# Side-chain changes in a nanobody designed against a BrnT family toxin

The target was a bacterial BrnT family toxin.

Target sequence: MIDLHRVEGFEWDPGNARKNEKHGVTQAEAEQIFVNEPLLLLADDKHSHREARFYALGKTNEERLLHISFTFRGNGTRIRIISARPMHRKERSIYEQKTP

Starting nanobody, numbered sequentially along the chain: QVQLVESGGGLVQAGGSLRLSCAASGFTVSSYRMYWYRQAPGKEREWVAAISRSGGSTRYADSVKGRFTISRDNAKNTVYLQMNSLKPEDTAVYYCNVLAFNSSGRLKSYWGQGTQVTVSA

Here is the predicted structure of the unmutated complex.
């Protein structure tokens, strides 16, 4: 089970900050989905060789629906966002099916 | 300024009960998921319980399910942990925690100073 209970904050550097700007997603928007509900967390077992990767489906304060690829750092205490973008159609369908 | 203050800890015999309180200021408790953690001497801090923003979903570590209940009182801006059927292994400092926006608009984790719970055999 993927859980955020150990998270103490986010890890941002120029690399991931600039990468996410190309999809028009701010750092604040990306962080918001982790406190807003509903929030769906999925493991990406295909990348277990080096570093466990995860996906989050969630929404911003302005109801923007985002897909976020991320990893944990610091023994689970920090979230490093790898990419943040609007949900694709399939992802929106999954998200809306799991929410009222 | 976000601040969390735990209270209600103490010494209790095994099988007893305690209710912990976490008074929050600088944010509204119903706006965020809220958590309880604990840390026993020489051990890593471990998660105990969580309550959703709406309050409709609660989750517990396996070691406390059926004995502990997280709840909140929005009017008092306070989160509670009701601890029943206490065991010596529940001895720890208990902390409440929130991942909340600071005054700069950035998301940050906040912790209280903790309250000691000691359960004697």
């Amino acid at each position: 089970m993927i859980d955020l209970h150990r998270v103490e904050g986010f890890e941002w550097d120029p690399g991931n900050a600039r990468k996410n700007e190309k999809h028009g997603v701010t750092q604040a928007e990306a962080e918001q989905i982790f406190v807003n509900e509903p929030l769906l967390l999925l493991a990406d077992d295909k990348h277990s060789h080096r570093e466990a990767r995860f996906y989050a489906l969630g929404k911003t304060n302005e109801e923007r629906l985002l897909h976020i690829s991320f990893t944990f750092r610091g023994n689970g205490t920090r979230i490093r966002i790898i990419s943040a973008r609007p949900m694709h159609r399939k992802e929106r369908s999954i998200y809306e099916q799991k929410t009222p | 300024q976000v601040q969390l203050v735990e209270s209600g800890g103490g010494l209790v015999q095994a099988g007893g009960s305690l209710r912990l309180s976490c008074a929050a200021s600088g944010f509204t408790v119903s706006s965020y998921r809220m958590y309880w953690y604990r840390q026993a001497p020489g051990k890593e801090r471990e998660w105990v319980a969580a309550i959703s923003r709406s309050g409709g979903s609660t989750r517990y570590a396996d070691s406390v399910k059926g004995r502990f209940t997280i709840s909140r009182d929005n009017a008092k801006n306070t989160v509670y942990l009701q601890m029943n059927s206490l065991k010596p292994e529940d001895t720890a400092v208990y902390y409440c925690n929130v991942l909340a926006f600071n005054s700069s608009g950035r998301l940050k984790s906040y912790w209280g100073q903790g309250t000691q719970v000691t359960v004697s055999a």

All complexes described here were modelled, and the binding outcomes drawn from them are predictions rather than measurements.

## CDR2 and CDR3 against the target's loops

The first trial made the change Arg53Trp in the binder's CDR2. The arginine had hydrogen-bonded to the target's Asn36 and packed against Asn36 and Glu37, while its backbone made a hydrogen bond to Glu37. The change was predicted to destabilize the complex, so the starting design remained the incumbent, the best design so far. The variant could not be placed reliably on the target. A rigid indole was probably a poor substitute for a flexible, positive side chain beside this polar, acidic loop.

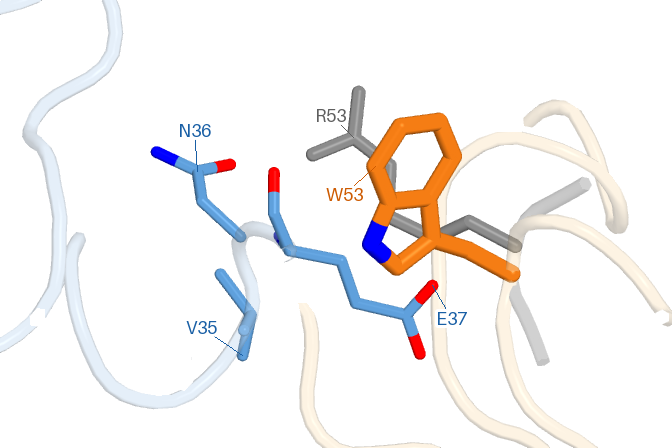
Arg53Trp beside Val35, Asn36 and Glu37, with the old side chain in gray, the new one in orange and the target's residues in blue. Dashes in these pictures mark polar contacts in a single prediction; the text counts only contacts that most of the models share.

Ser109Tyr enlarged a CDR3 residue that had only grazed the target's Val7 and Glu8. It was predicted to be deleterious and was discarded. No dependable model of the complex emerged, but the result suggested that the serine's light contact did not imply room for an aromatic ring.

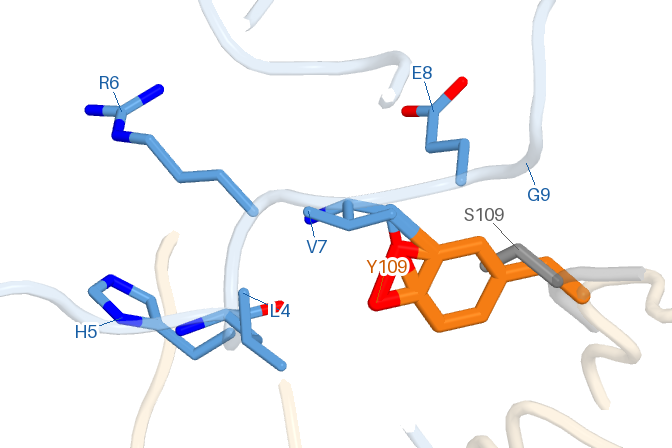
Ser109Tyr with target residues Leu4 through Gly9.

Leu99Asn altered another CDR3 residue, which had packed against the target's helical Val35. The prediction was a less stable complex, and the leucine stayed. The variant's binding mode was uncertain. Asparagine is similar to leucine in size, but its amide needs hydrogen-bonding partners, which a valine side chain cannot supply.

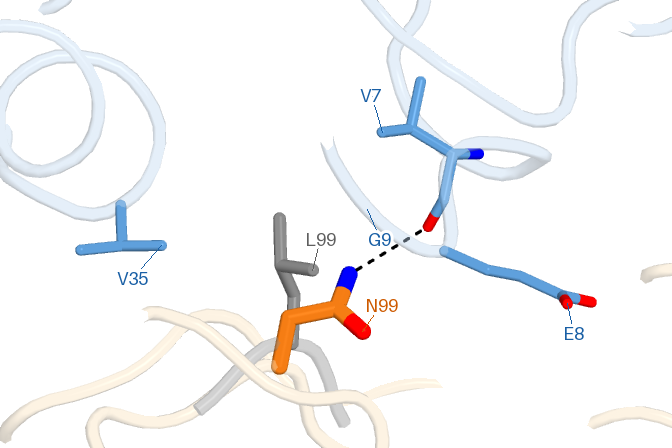
Leu99Asn with the target's Val7, Glu8, Gly9 and Val35.

## CDR3 at the hydrophobic patch and its edge

Leu107Trp replaced a CDR3 leucine that had rested on the target's Phe10 and Val35, a hydrophobic patch formed where a loop met a helix. This change was predicted to be deleterious and was not retained. The new contacts could not be established. Since tryptophan is also largely nonpolar, its bulk or shape was the likelier difficulty.

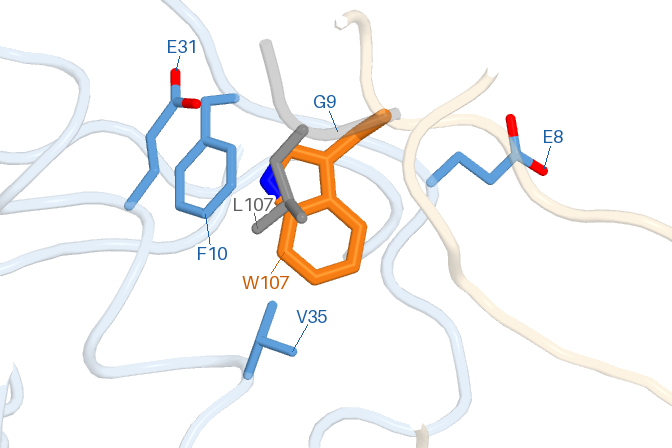
Leu107Trp with the target's Glu8, Gly9, Phe10, Glu31 and Val35.

Leu107Gln put a polar side chain in place of the same leucine, against the target's Phe10 and Val35. It was predicted to destabilize the complex, leaving the incumbent unchanged. Although no trustworthy arrangement was obtained, an amide covering this patch would plausibly lose contact with water without gaining hydrogen bonds in return.

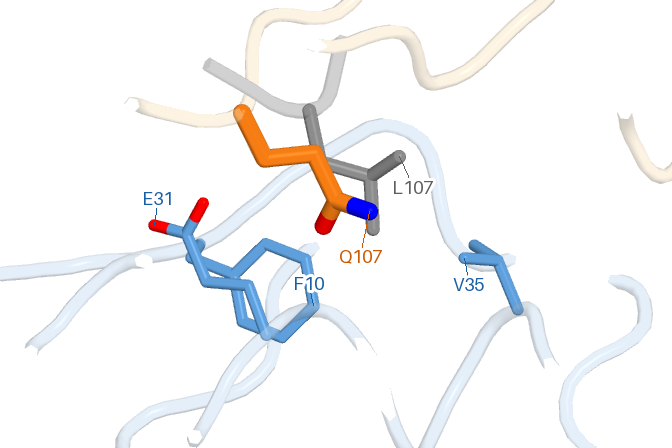
Leu107Gln with the target's Phe10, Glu31 and Val35.

Ser109Trp returned to the binder serine that brushed the target's Val7 and Glu8. The predicted effect was deleterious, and the change was dropped. As with tyrosine, the model did not settle on a binding mode, which was consistent with a shortage of space beside the loop.

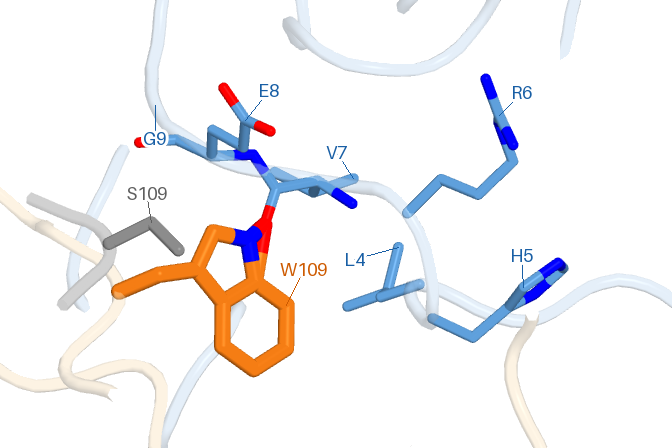
Ser109Trp with target residues Leu4 through Gly9.

Ser109Gly removed that side chain, with its marginal contacts to the target's Val7 and Glu8. It was predicted to be neutral, so the incumbent kept its serine. The glycine formed a backbone-to-backbone hydrogen bond with Glu8. The serine hydroxyl thus appeared dispensable, and such a close approach of the main chains could explain why large rings fared badly.

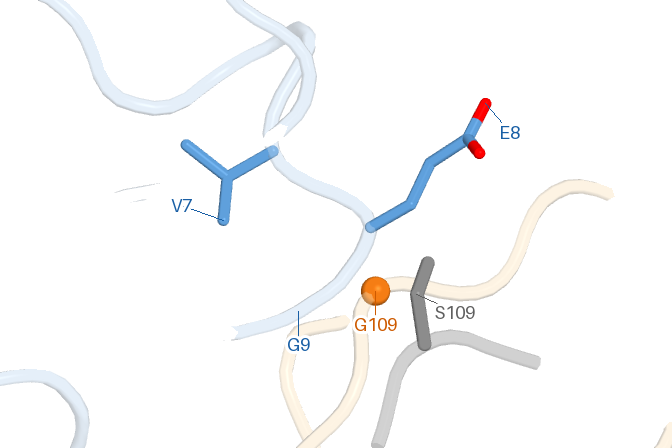
Ser109Gly with the target's Val7, Glu8 and Gly9.

## CDR1 and the loops flanking the helix

Arg33Ser shortened a CDR1 residue that had formed a salt bridge with the target's Glu37 and a hydrogen bond to the backbone of Phe34. The change was predicted to destabilize the complex and was rejected. The variant's position on the target was unresolved, but serine has no charge and probably lacked the reach to keep either interaction.

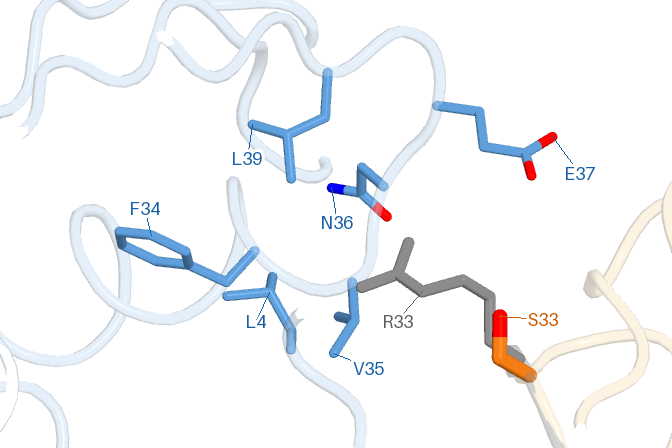
Arg33Ser with the target's Leu4, Phe34 through Glu37, and Leu39.

Arg33Asn offered an amide in place of the same arginine, the partner of the target's Phe34 and Glu37. This too was predicted to be deleterious, and the arginine remained. Again there was no reliable structure to inspect. Together, the two changes suggested that the starting design needed length or positive charge here, and that hydrogen-bonding capacity alone was insufficient.

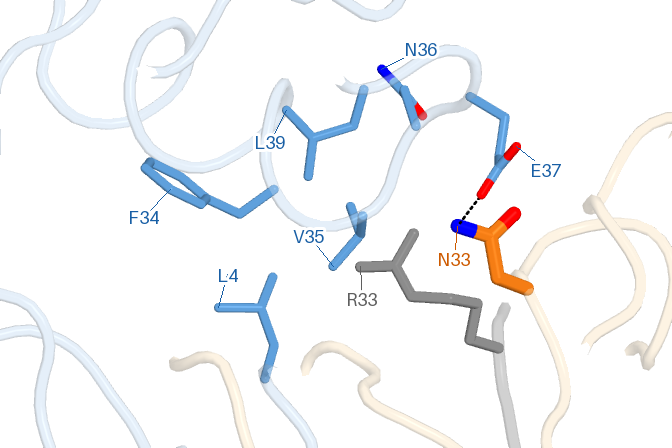
Arg33Asn with the target's Leu4, Phe34 through Glu37, and Leu39.

Tyr35Arg changed a CDR1 residue that had made no persistent contact with the target. It was predicted to stabilize the complex, and the variant became the incumbent. The binder's new Arg35 hydrogen-bonded to the backbone of the target's Leu4, His5 and Val7 and packed against His5. A guanidinium group can donate to several carbonyl oxygens at once, which probably suited the exposed main chain of this N-terminal loop.

Contacts also shifted elsewhere. The binder's Arg53 gained a hydrogen bond to the backbone of the target's Val35, Arg106 came to rest on the target's Ala28, and Trp111 on its Glu8. Meanwhile, the binder's Tyr37 stopped packing on His5, and Arg33 lost its bonds to the target's Phe34 and Glu37. The benefit may therefore have involved a resettling of the whole interface, in which the original Arg33 interactions were no longer required.

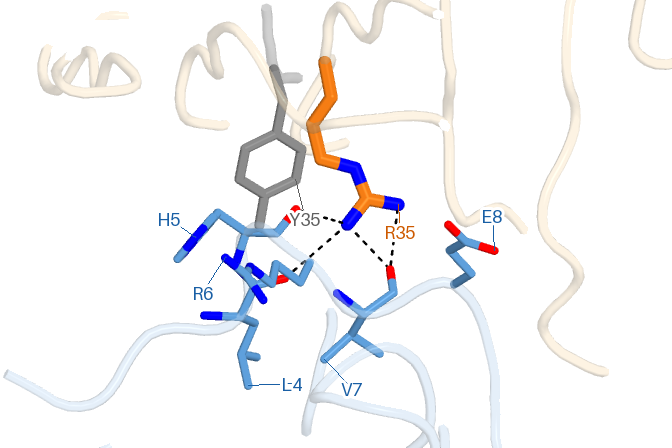
Tyr35Arg with the target's Leu4, His5, Arg6, Val7 and Glu8.

## CDR3 along the N-terminal loop

Leu99Asn was then tried in the incumbent carrying Arg35, where the binder's leucine made only glancing contacts with the target's Val7 through Phe10 and with Val35. It was predicted to destabilize the complex severely and was discarded. The variant could not be positioned with confidence. Such light contacts did not readily explain so large a loss, although the leucine may have filled a mostly nonpolar space or supported the shape of CDR3.

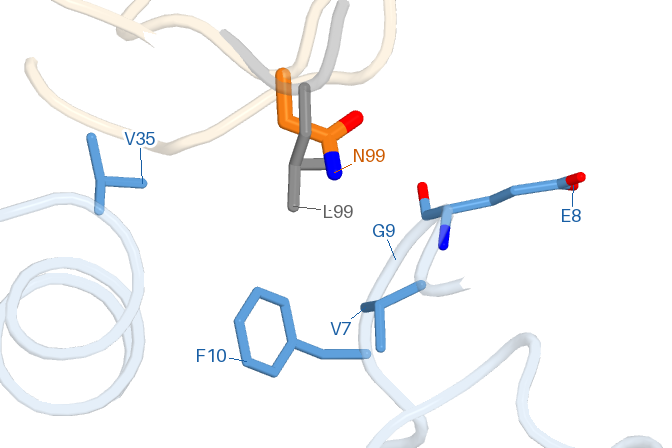
Leu99Asn with the target's Val7 through Phe10, and Val35.

Ser109Ala removed the hydroxyl from a binder serine that now packed against the target's Glu8. The predicted effect was neutral, and the serine was kept. Alanine made only faint contact with Glu8. Like glycine, it indicated that a small residue sufficed here, with or without a polar group.

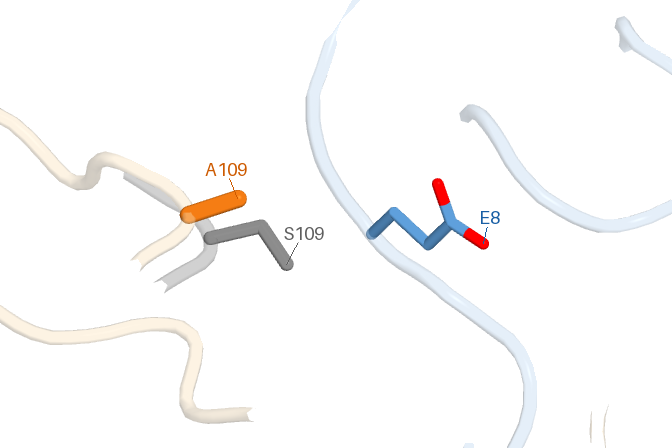
Ser109Ala with the target's Glu8.

## CDR2 at the end of the helix

Arg53Trp was revisited in the incumbent, whose arginine hydrogen-bonded to the backbone of the target's Val35 and packed against Glu37. The change was predicted to be strongly deleterious and was not adopted. No credible binding mode was found. Tryptophan had now been disfavored in both backgrounds, despite the arginine's different bonding partners, which pointed to a general mismatch with this site.

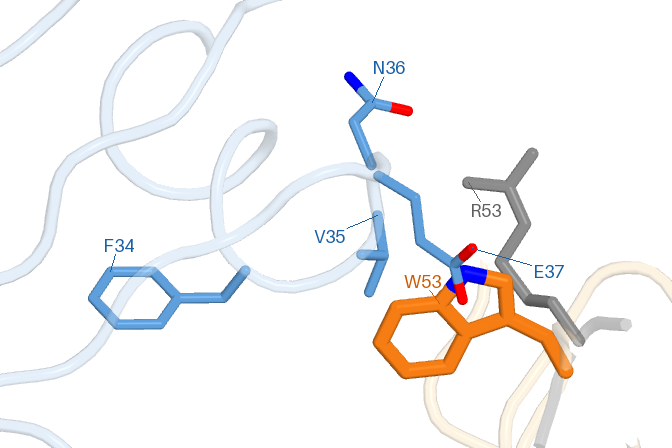
Arg53Trp with the target's Phe34, Val35, Asn36 and Glu37.

Arg53Phe substituted a smaller ring for the same arginine beside the target's Val35 and Glu37. A large destabilization was predicted, and the incumbent stood. This complex was also poorly defined. Both aromatic changes removed flexibility and a positive charge next to a glutamate, and either loss could have been responsible.

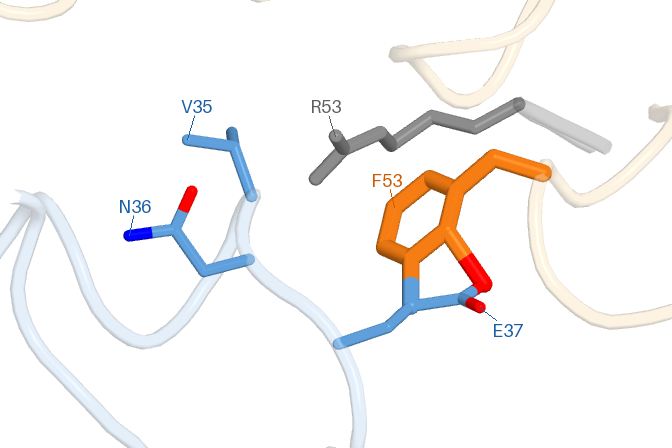
Arg53Phe with the target's Val35, Asn36 and Glu37.

## CDR3 between the helix and the loop

Leu107Val trimmed the binder leucine, which by this stage packed on the target's Phe10, Glu31 and Val35 and made a hydrogen bond to Glu31 through its own backbone. The change was predicted to be beneficial and was carried forward in a new incumbent. Valine preserved all these interactions. Elsewhere, the binder's Arg35 ceased packing on His5, and Arg53 lost its hydrogen bond to the target's Val35, so the contacts did not explain the gain. A compact, beta-branched side chain may have fitted the patch more easily or steadied the backbone, a reading compatible with the earlier results for bulky tryptophan and polar glutamine.

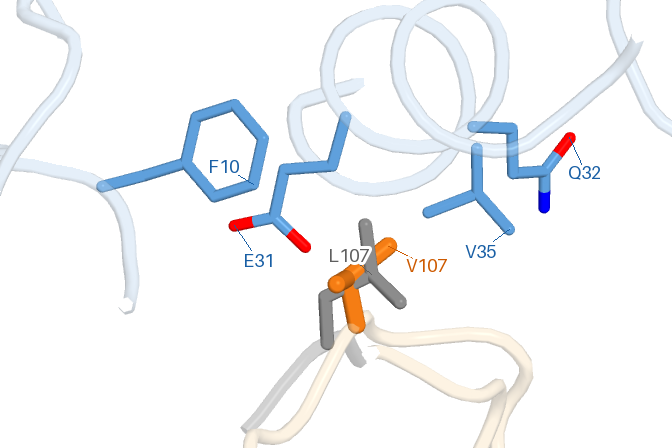
Leu107Val with the target's Phe10, Glu31, Gln32 and Val35.

Ser109His introduced an imidazole where the binder's serine packed against the target's Glu8. It was predicted to destabilize the complex greatly and was set aside. Yet the histidine packed on Glu8 and hydrogen-bonded to its backbone, while the binder's Arg33, Ala50 and Arg53 gained packing against the target's Leu4, His5 and Asn36, respectively. These added contacts did not account for the loss. Because every ring tried at this position was deleterious, whereas glycine and alanine were neutral, crowding was the most consistent inference.

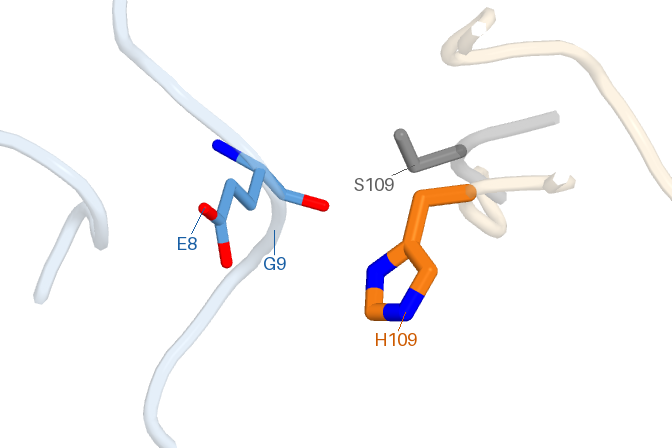
Ser109His with the target's Glu8 and Gly9.

Lys108Arg exchanged one basic residue for another at a CDR3 position with no sustained target contact. The change was predicted to stabilize the complex, and this variant replaced the incumbent. The arginine only skimmed the target's Glu31, while the binder's Arg35 regained its packing against His5. A guanidinium near the acidic side chain may have helped, but no salt bridge was seen from this position, and the benefit could have been indirect.

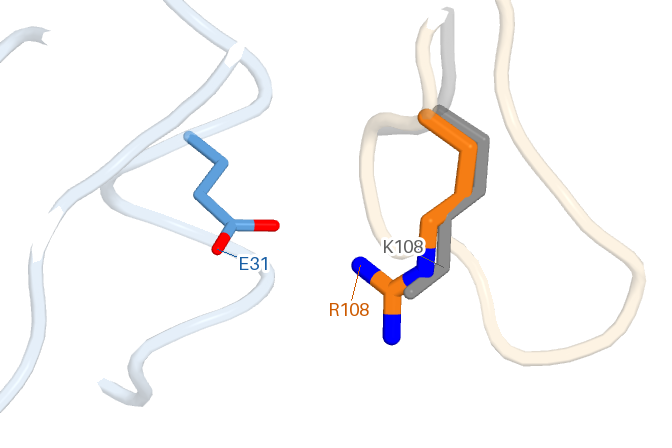
Lys108Arg with the target's Glu31.

## The resulting interface

The best design overall combined Tyr35Arg, Leu107Val and Lys108Arg. Its interface was modelled with confidence, and the complex was predicted to be far more stable than the starting one.

Final nanobody sequence: QVQLVESGGGLVQAGGSLRLSCAASGFTVSSYRMRWYRQAPGKEREWVAAISRSGGSTRYADSVKGRFTISRDNAKNTVYLQMNSLKPEDTAVYYCNVLAFNSSGRVRSYWGQGTQVTVSA

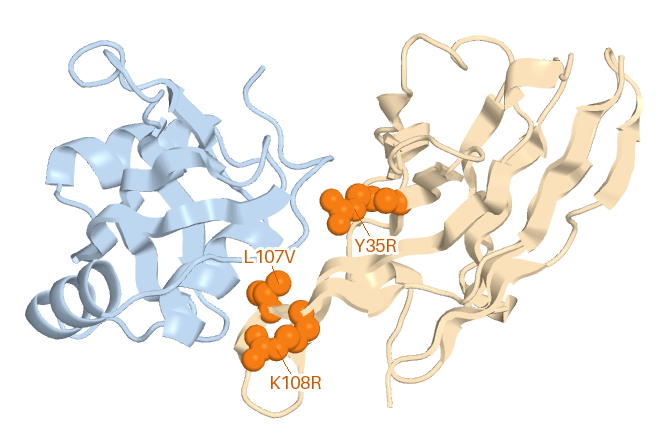
The whole final complex, with the target in pale blue, the binder in pale orange and the side chains that differ from the start as orange spheres.

At the target's N-terminal loop, the predictions favored a long hydrogen-bond donor, the binder's Arg35, reaching the backbone of Leu4, His5 and Val7. Binder residues left untested surrounded it: Tyr37 and Trp47 met His5, Arg59 formed a salt bridge with Asp3, and Arg45 and Trp111 engaged Glu8.

Around the target's helix, the predictions favored a compact hydrophobic residue at binder position 107, covering Phe10 and Val35, with arginine preferred to lysine at 108. The binder's Tyr32 and Phe101 also packed on Val35, and Arg106 bonded to Gln27 and Glu31, although none of these was varied. Leucine was preferred at binder position 99, against the target's Val7 and Glu8, and arginine at 53, beside its Glu37.

The changes to avoid, according to the predictions, were aromatic residues at binder position 53, polar amides at 99 and 107, tryptophan at 107, and rings at 109, where serine, alanine and glycine were all tolerated. Short, neutral replacements for Arg33 were also disfavored, though only the starting design was tested with them. Overall, the models favored a binder that met this target's exposed backbone and acidic residues with arginines and covered its hydrophobic patch with aliphatic side chains of modest size.